# Pairing with an acidic strand edge in an OsmC family protein

An exposed β-strand offers backbone hydrogen bonds that almost any extended peptide could make, so recognition depends on the surrounding side chains. This site, on an OsmC family protein from Actinomycetes, presents a strand rich in carboxylates, a largely nonpolar helical surface and an acidic loop. A binder must accommodate all three.

Target sequence: MEYTASVRSTAGSHEVAVAAGGQHRSLDLPAREGAAGSDVSGGELLFLALATCATNDVYREAAARSLPVDAVDVEVCGWFDAPGARARDVTYRVTVVSSAPEEQVRELVAHVDAIAEVHGTLRSGATVRLDEVRVSRPPEPS

Starting minibinder, 73 residues: DRFRRFRRRDDDNEVFVFEARRDDFRALIMIKRNKRNGRVSVRLIMGRRGRDDRDFRRFERDFRRLIEDFARR

Predicted complex (target, then binder):
Amino acid sequence: MEYTASVRSTAGSHEVAVAAGGQHRSLDLPAREGAAGSDVSGGELLFLALATCATNDVYREAAARSLPVDAVDVEVCGWFDAPGARARDVTYRVTVVSSAPEEQVRELVAHVDAIAEVHGTLRSGATVRLDEVRVSRPPEPS
Amino acid sequence: DRFRRFRRRDDDNEVFVFEARRDDFRALIMIKRNKRNGRVSVRLIMGRRGRDDRDFRRFERDFRRLIEDFARR
Repeated sequence: MEYTASVRSTAGSHEVAVAAGGQHRSLDLPAREGAAGSDVSGGELLFLALATCATNDVYREAAARSLPVDAVDVEVCGWFDAPGARARDVTYRVTVVSSAPEEQVRELVAHVDAIAEVHGTLRSGATVRLDEVRVSRPPEPS
Repeated sequence: DRFRRFRRRDDDNEVFVFEARRDDFRALIMIKRNKRNGRVSVRLIMGRRGRDDRDFRRFERDFRRLIEDFARR
């Protein structure tokens, strides 16, 4: 299944969309105060992808095991030492609110850590290529 | 899918809170960035609505306390 994400940002608007399997969704990200672009950085979105993947996998794998889960709380931390720097010392913690036996929940989370696709993608270092650059002129001022 | 932005009393940190809602789920996203040293924390809390609305309201109250504590730090 193909996944795409797109951002269209101009001086007056910032539009974000994601698509998978023919389904499209818009995301509402805050605009930066006094500047163009999003006030949520790419690095923060990367950390959110880790948190989201862990959360979704906990719910999915818990359901497969018939383990009750009332809430999941994931925090991802790291450093970006300078503009353009890669994330450094990225760690995460998982808290699960569940009536299930603690050992079973711990085993569930350990399994999720091993199989989570965003975590695996970062650990392996997926290839990223710039495929095309298009340049167009702005409309003429009147 | 609303955004809220908090400023802490400590000018080094900036906190954003975003809430997403669906039928049986609530999600709370909190982002903290330290503008001086580059530390970033992103927290996602997701819970589901049970059969008893009282349990769900209790869960929502706990989220609000977490936001207040997170913003105060």

All structures here are computed, and each mutation's effect is inferred from those predictions rather than measured.

The binder's fourth strand, roughly G38 to R48, runs antiparallel to the target's D70 to F80. Binder V40, V42, L44 and M46 reach toward the target's helices, while earlier strands approach the loop bearing target D39. Each mutant is built on the best design so far, the incumbent, and compared with it. Mutations always refer to the binder.

## The strand edge and the D39 loop

After F18→L + S41→L, predicted binding is essentially unchanged. Binder F18 has no steady contact to lose, and leucine only grazes target D28 and L29. At position 41, a hydrogen bond to target E75 gives way to packing against E75 and C77, perhaps an even trade. The starting design remains the incumbent.

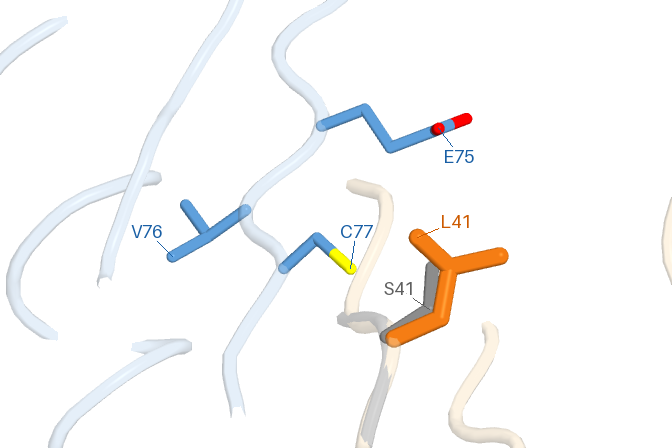
S41→L beside target E75, V76 and C77, with the old side chain gray, the new one orange and target residues blue. The close-ups each come from a single predicted structure, whose polar contacts are dashed; the text follows the consensus of the predictions, so the two can differ.

The R5→I + F16→H mutant is predicted to be the stronger binder and becomes the incumbent. Position 5 loses its salt bridge to target D39, and histidine touches that residue less than phenylalanine did. However, binder R4 and R9 now pair with D39, and R4 packs against target P30. The benefit may lie in this rearrangement, though neither mutation can be credited alone.

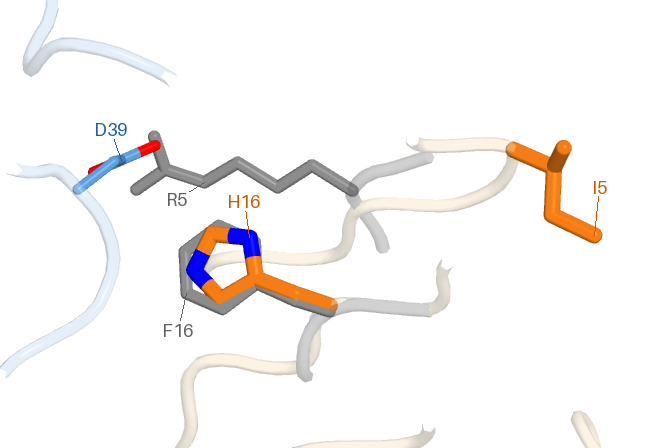
R5→I and F16→H near target D39, with the old binder superimposed on the new pose.

## The acidic face of the target strand

With D1→S + R43→S + R48→N introduced, computed affinity falls sharply. Position 1 makes no steady contact either way, and N48 keeps the backbone bond to target D70. Serine at 43 still touches target E75 but cannot replace arginine's salt bridge to target D73, a plausible part of the loss.

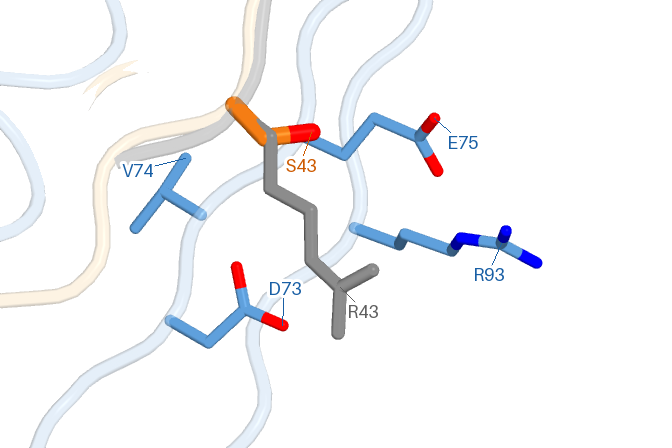
R43→S beside target D73, E75 and R93.

The affinity predicted for S41→L + R43→S + F63→I trails the incumbent's by far. Binder L41 packs against target C77, and position 63 has no steady contact. This time S43 hydrogen-bonds to target D73, suggesting that a neutral donor is a poor substitute for a positive charge, although a change within the binder at 63 could also contribute.

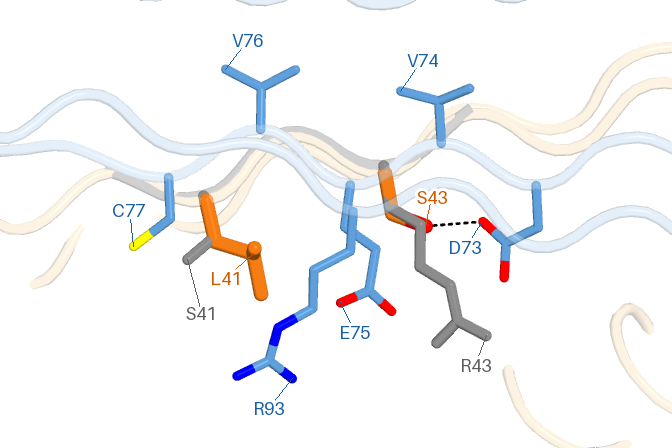
R43→S and S41→L along target D73 to C77, with R93 also shown.

Once R7→E + N37→T + R43→S are in the sequence, affinity is expected to be lower. Charge reversal at 7 removes salt bridges to target E33 and D39, and the bridge from 43 to target D73 disappears again. Position 37 stays marginal. Both lost charges faced acidic surface, so either could matter.

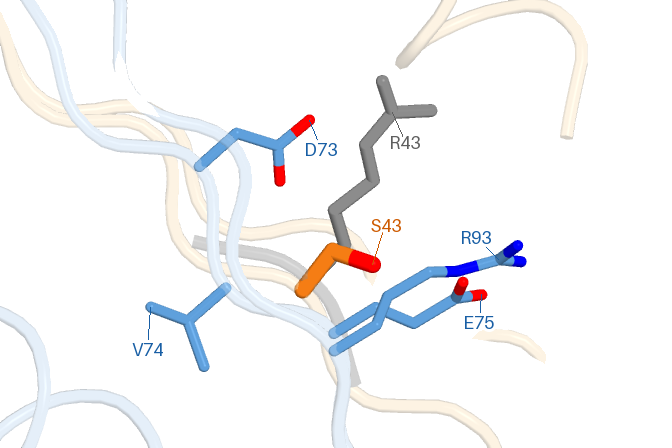
R43→S opposite target D73 and E75, with R93 nearby.

## Along the paired strand

Modelled binding after E14→P + G38→S + V40→K is greatly reduced. Proline removes a like charge near target D39, S38 adds hydrogen bonds to target F80 and D81, and K40 forms a salt bridge with target E44. Yet valine's packing against target F47 is lost, as are the bridges from binder R4 and R9 to D39. New polar contacts may not repay the cost of placing a charge in a nonpolar seat, and proline could distort the binder's second strand.

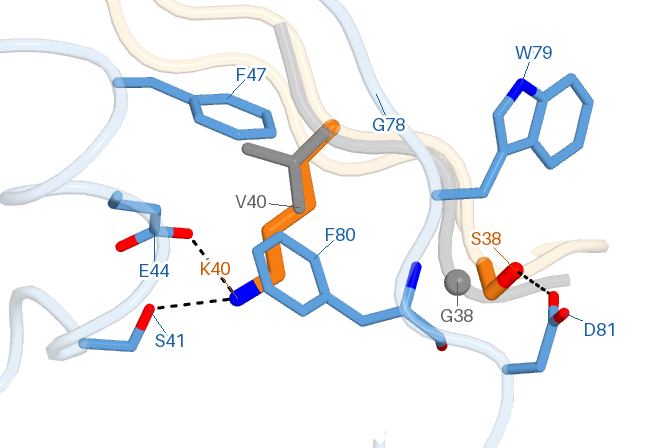
V40→K and G38→S among target S41, E44, F47, F80 and D81.

The E14→K + R43→K + G47→L mutant is predicted to bind about as well as the incumbent, which stays. K43 bridges both target D73 and E75, consistent with lysine supplying the charge that serine lacks. L47 packs against target A71. K14 pairs with target D39, but binder R4 and R9 let go of it, so the aspartate may simply have changed partners.

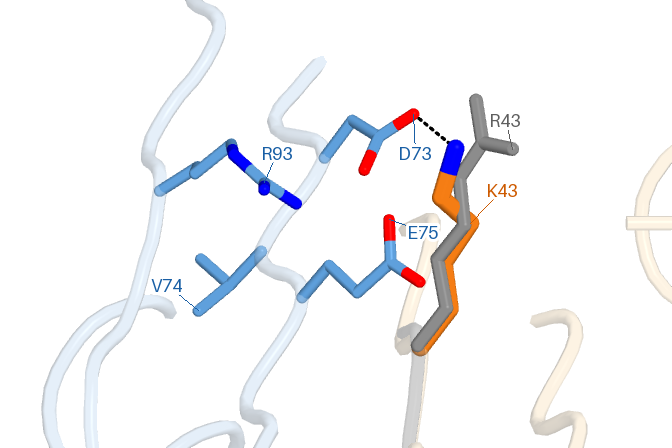
R43→K beside target D73, E75 and R93.

With S41→L + G47→W introduced, predicted affinity holds steady, and the mutant is not kept. L41 lies against target E75 and C77 and W47 against target A71, where the smaller residues hardly made contact. Binder I31 and V42 meanwhile lose some packing. Added bulk at these positions seems to bring no net gain.

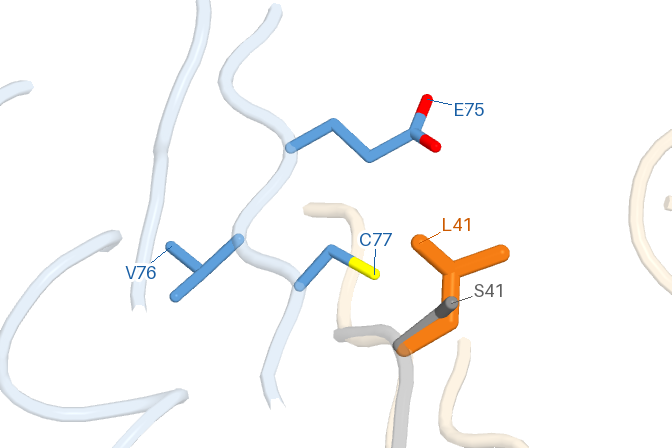
S41→L against target E75, V76 and C77.

## The flanking strands and the central pairing

The computed affinity of F18→L + I31→T trails the incumbent's. Binder F18 now packs against target P30 and V40, contacts that leucine loses. This may explain why the same mutation was tolerated earlier, when F18 was unengaged. Threonine at 31 also gives up target V40, while gaining a hydrogen bond to target E44.

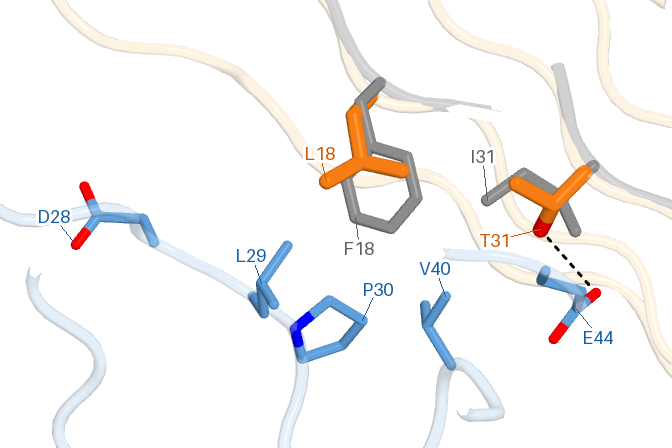
I31→T and F18→L near target D28, P30, V40 and E44.

Once H16→F + I29→L + I45→M are in place, affinity is predicted to be lower. L29 still meets target L48, M45 still meets target D73, and F16 packs against target D39. The clearer change is indirect: binder R4 and R9 lose their bridges to D39. Restoring phenylalanine may undo the earlier rearrangement, although it is not tested alone.

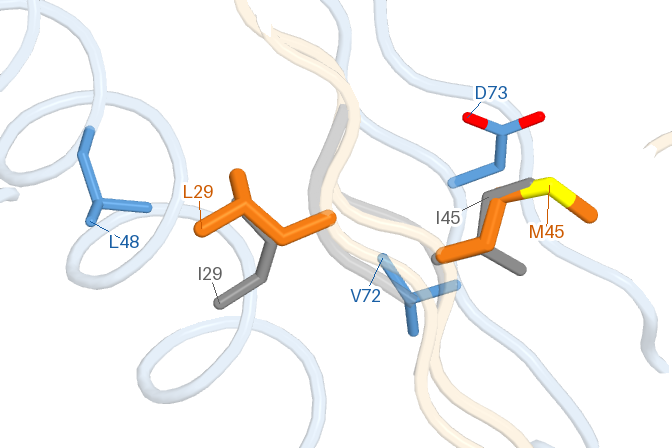
I45→M and I29→L with target L48, V72 and D73.

After F18→L + I45→Y + R48→Y, predicted binding is reduced. The tyrosines add packing, Y45 against target A71 and Y48 against target Y59. Leucine at 18 again forfeits target P30 and V40, and position 48 loses its positive charge near target D70. The extra aromatic surface apparently fails to compensate.

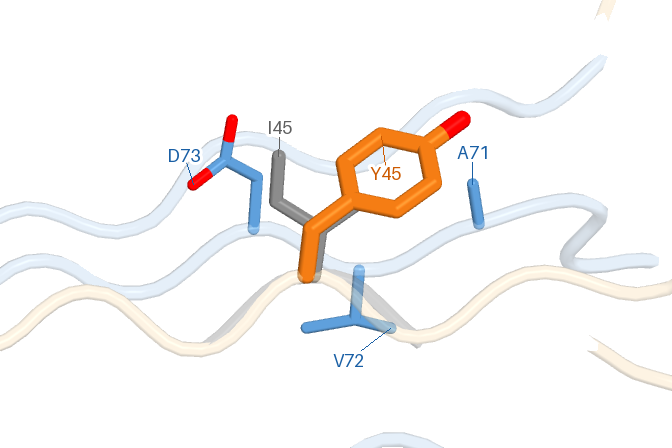
I45→Y beside target A71, V72 and D73.

The R43→K + R73→D mutant is predicted to be the weaker binder. K43 keeps the salt bridge to target D73. The binder's terminal R73, however, had paired with target E75, and aspartate makes no steady contact there. Since lysine at 43 was tolerated in another combination, the terminal charge reversal is the likelier cause.

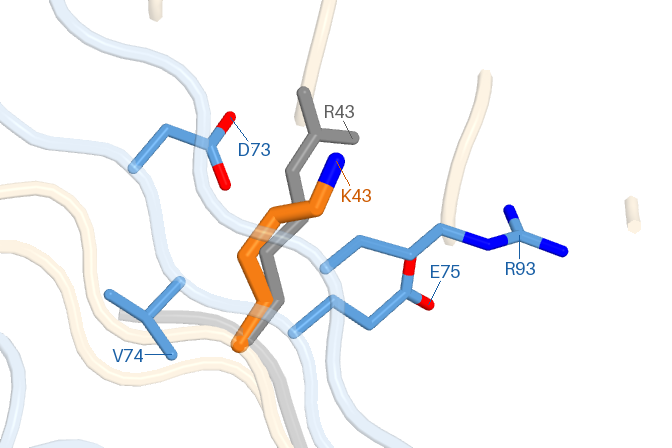
R43→K facing target D73 and E75, with R93 alongside.

## The two ends of the pairing

With I31→A + G38→M + G47→V introduced, predicted affinity rises, and this mutant becomes the incumbent. M38 keeps the backbone bond to target F80 and adds packing against target D81. A31 retains target E44 but releases target V40, while V47 makes little contact. Nearby, binder R33 settles against target S41 and E44, and the backbone of binder N37 bonds to target W79. Alanine may make room for R33, and replacing glycines may steady the strand, but the contributions cannot be separated.

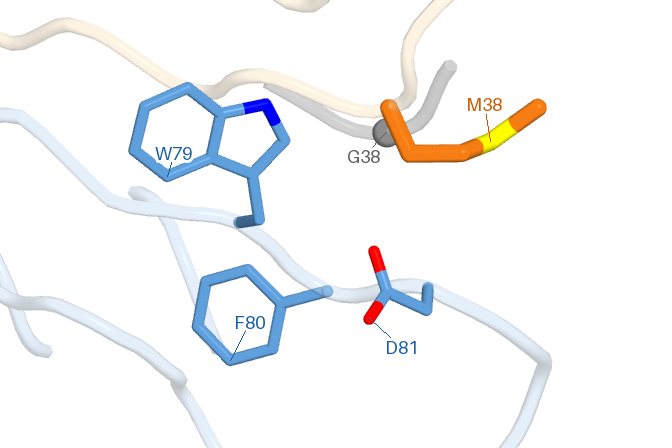
G38→M beside target W79, F80 and D81.

The modelled affinity of N13→F + V47→W + R48→N trails the new incumbent's. Position 13 has no steady contact, W47 packs against target A71, and N48 keeps the backbone pairing while adding contacts with target Y59 and D70. These contacts do not explain the decline, though removing a positive charge near D70 might.

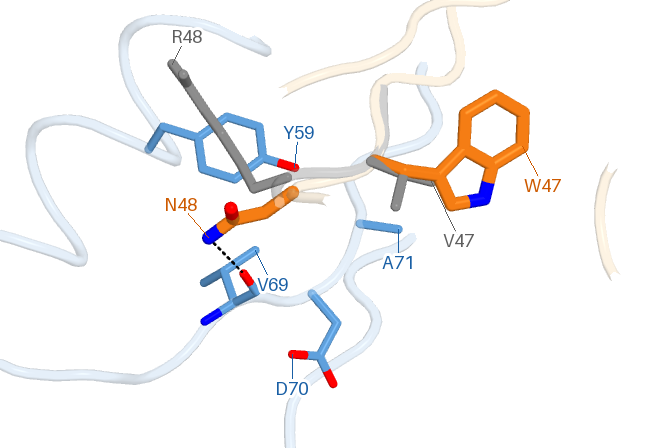
R48→N and V47→W near target Y59, D70 and A71.

Once N37→T + I45→T + R48→N are in the sequence, affinity is expected to be much lower. T45 gains a hydrogen bond to target D73, but position 37 loses its backbone bond to target W79 and position 48 its packing against target Y59. Loosening both ends of the pairing together could account for the size of the drop.

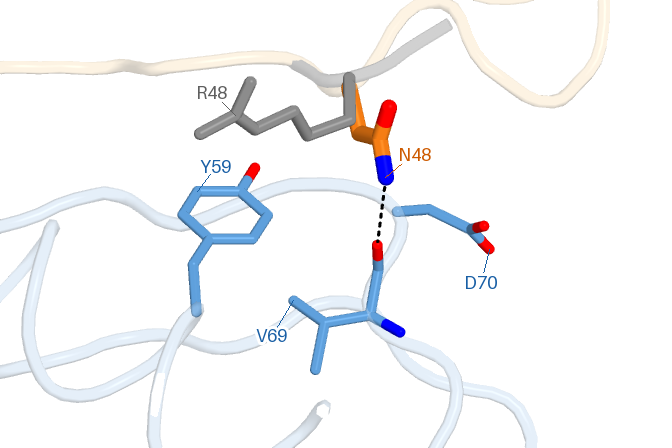
R48→N beside target Y59, V69 and D70.

Computed binding after I5→Y + R48→N is reduced. Y5 gains packing against target P30, while binder R4 loses both P30 and its bridge to target D39. N48 adds a hydrogen bond to the backbone of target V69. Asparagine at 48 has now accompanied a decline in every combination, suggesting that its neutral contacts do not replace arginine.

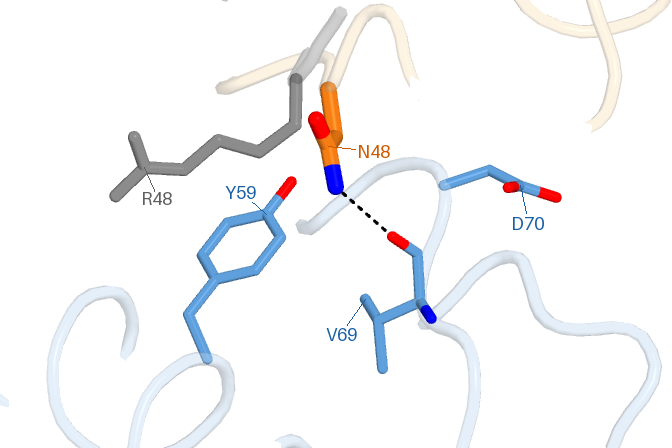
R48→N with target Y59, V69 and D70.

## Opposite D73 and E75

The M38→G + R43→S mutant is predicted to be a far weaker binder. Glycine keeps the backbone bond to target F80 but gives up packing against target D81, and serine again lacks the salt bridge to target D73. Earlier incumbents carried glycine at 38, whereas every mutant with serine at 43 fares worse, pointing to the missing charge as a major cause.

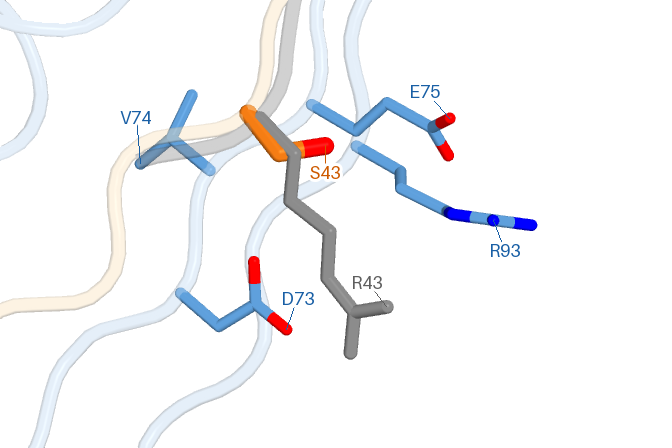
R43→S across from target D73, E75 and R93.

With R43→I + R48→K + F70→K introduced, modelled affinity falls steeply. I43 touches target E75 but cannot form a salt bridge with target D73. K48 keeps the charge and backbone bond yet loses packing against target Y59. K70 pairs with E75, close to the like charge of target R93, while binder R73 loses that partner. A charge added elsewhere seems unable to offset these losses.

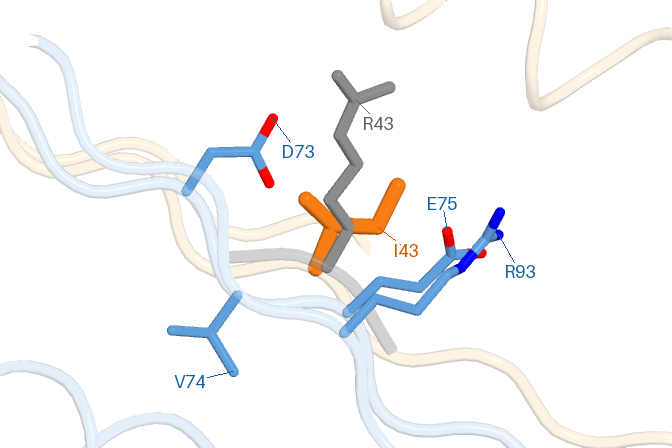
R43→I beside target D73, E75 and R93.

## What the site asks of a binder

The best design overall carries R5→I + F16→H + I31→A + G38→M + G47→V. It is predicted to bind far better than the starting design, with a confidently modelled interface.

Final sequence: DRFRIFRRRDDDNEVHVFEARRDDFRALIMAKRNKRNMRVSVRLIMVRRGRDDRDFRRFERDFRRLIEDFARR

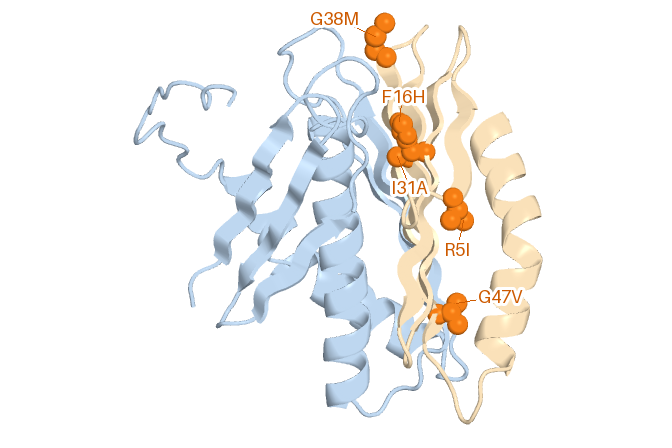
The final complex, with the target pale blue, the binder pale orange and side chains that differ from the start as orange spheres.

The predictions favor a binder strand paired along target D70 to F80, with nonpolar side chains at 40, 42, 44 and 46 against the helical surface around target F47, L48, T55 and Y59. Of these four, only position 40 was varied, so their importance rests mainly on the modelled contacts.

They also favor positive charge at binder 43, opposite target D73, where arginine serves and lysine may substitute. Arginine is preferred at 48, near target Y59 and D70, and at the binder's terminus, near target E75. Around the target's loop, the favored arrangement places binder R4, R7 and H16 by D39 and binder F18 against P30 and V40. Binder A31, M38 and V47 are supported as a set.

The changes to avoid, by these predictions, are neutral residues at 43, asparagine at 48, lysine at 40 and acidic replacements for arginines that face carboxylates, though each was tested only in combination. Extra bulk at 41, or beyond valine at 47, brings no evident benefit, and new hydrogen bonds seldom appear to repay a lost salt bridge or lost nonpolar packing.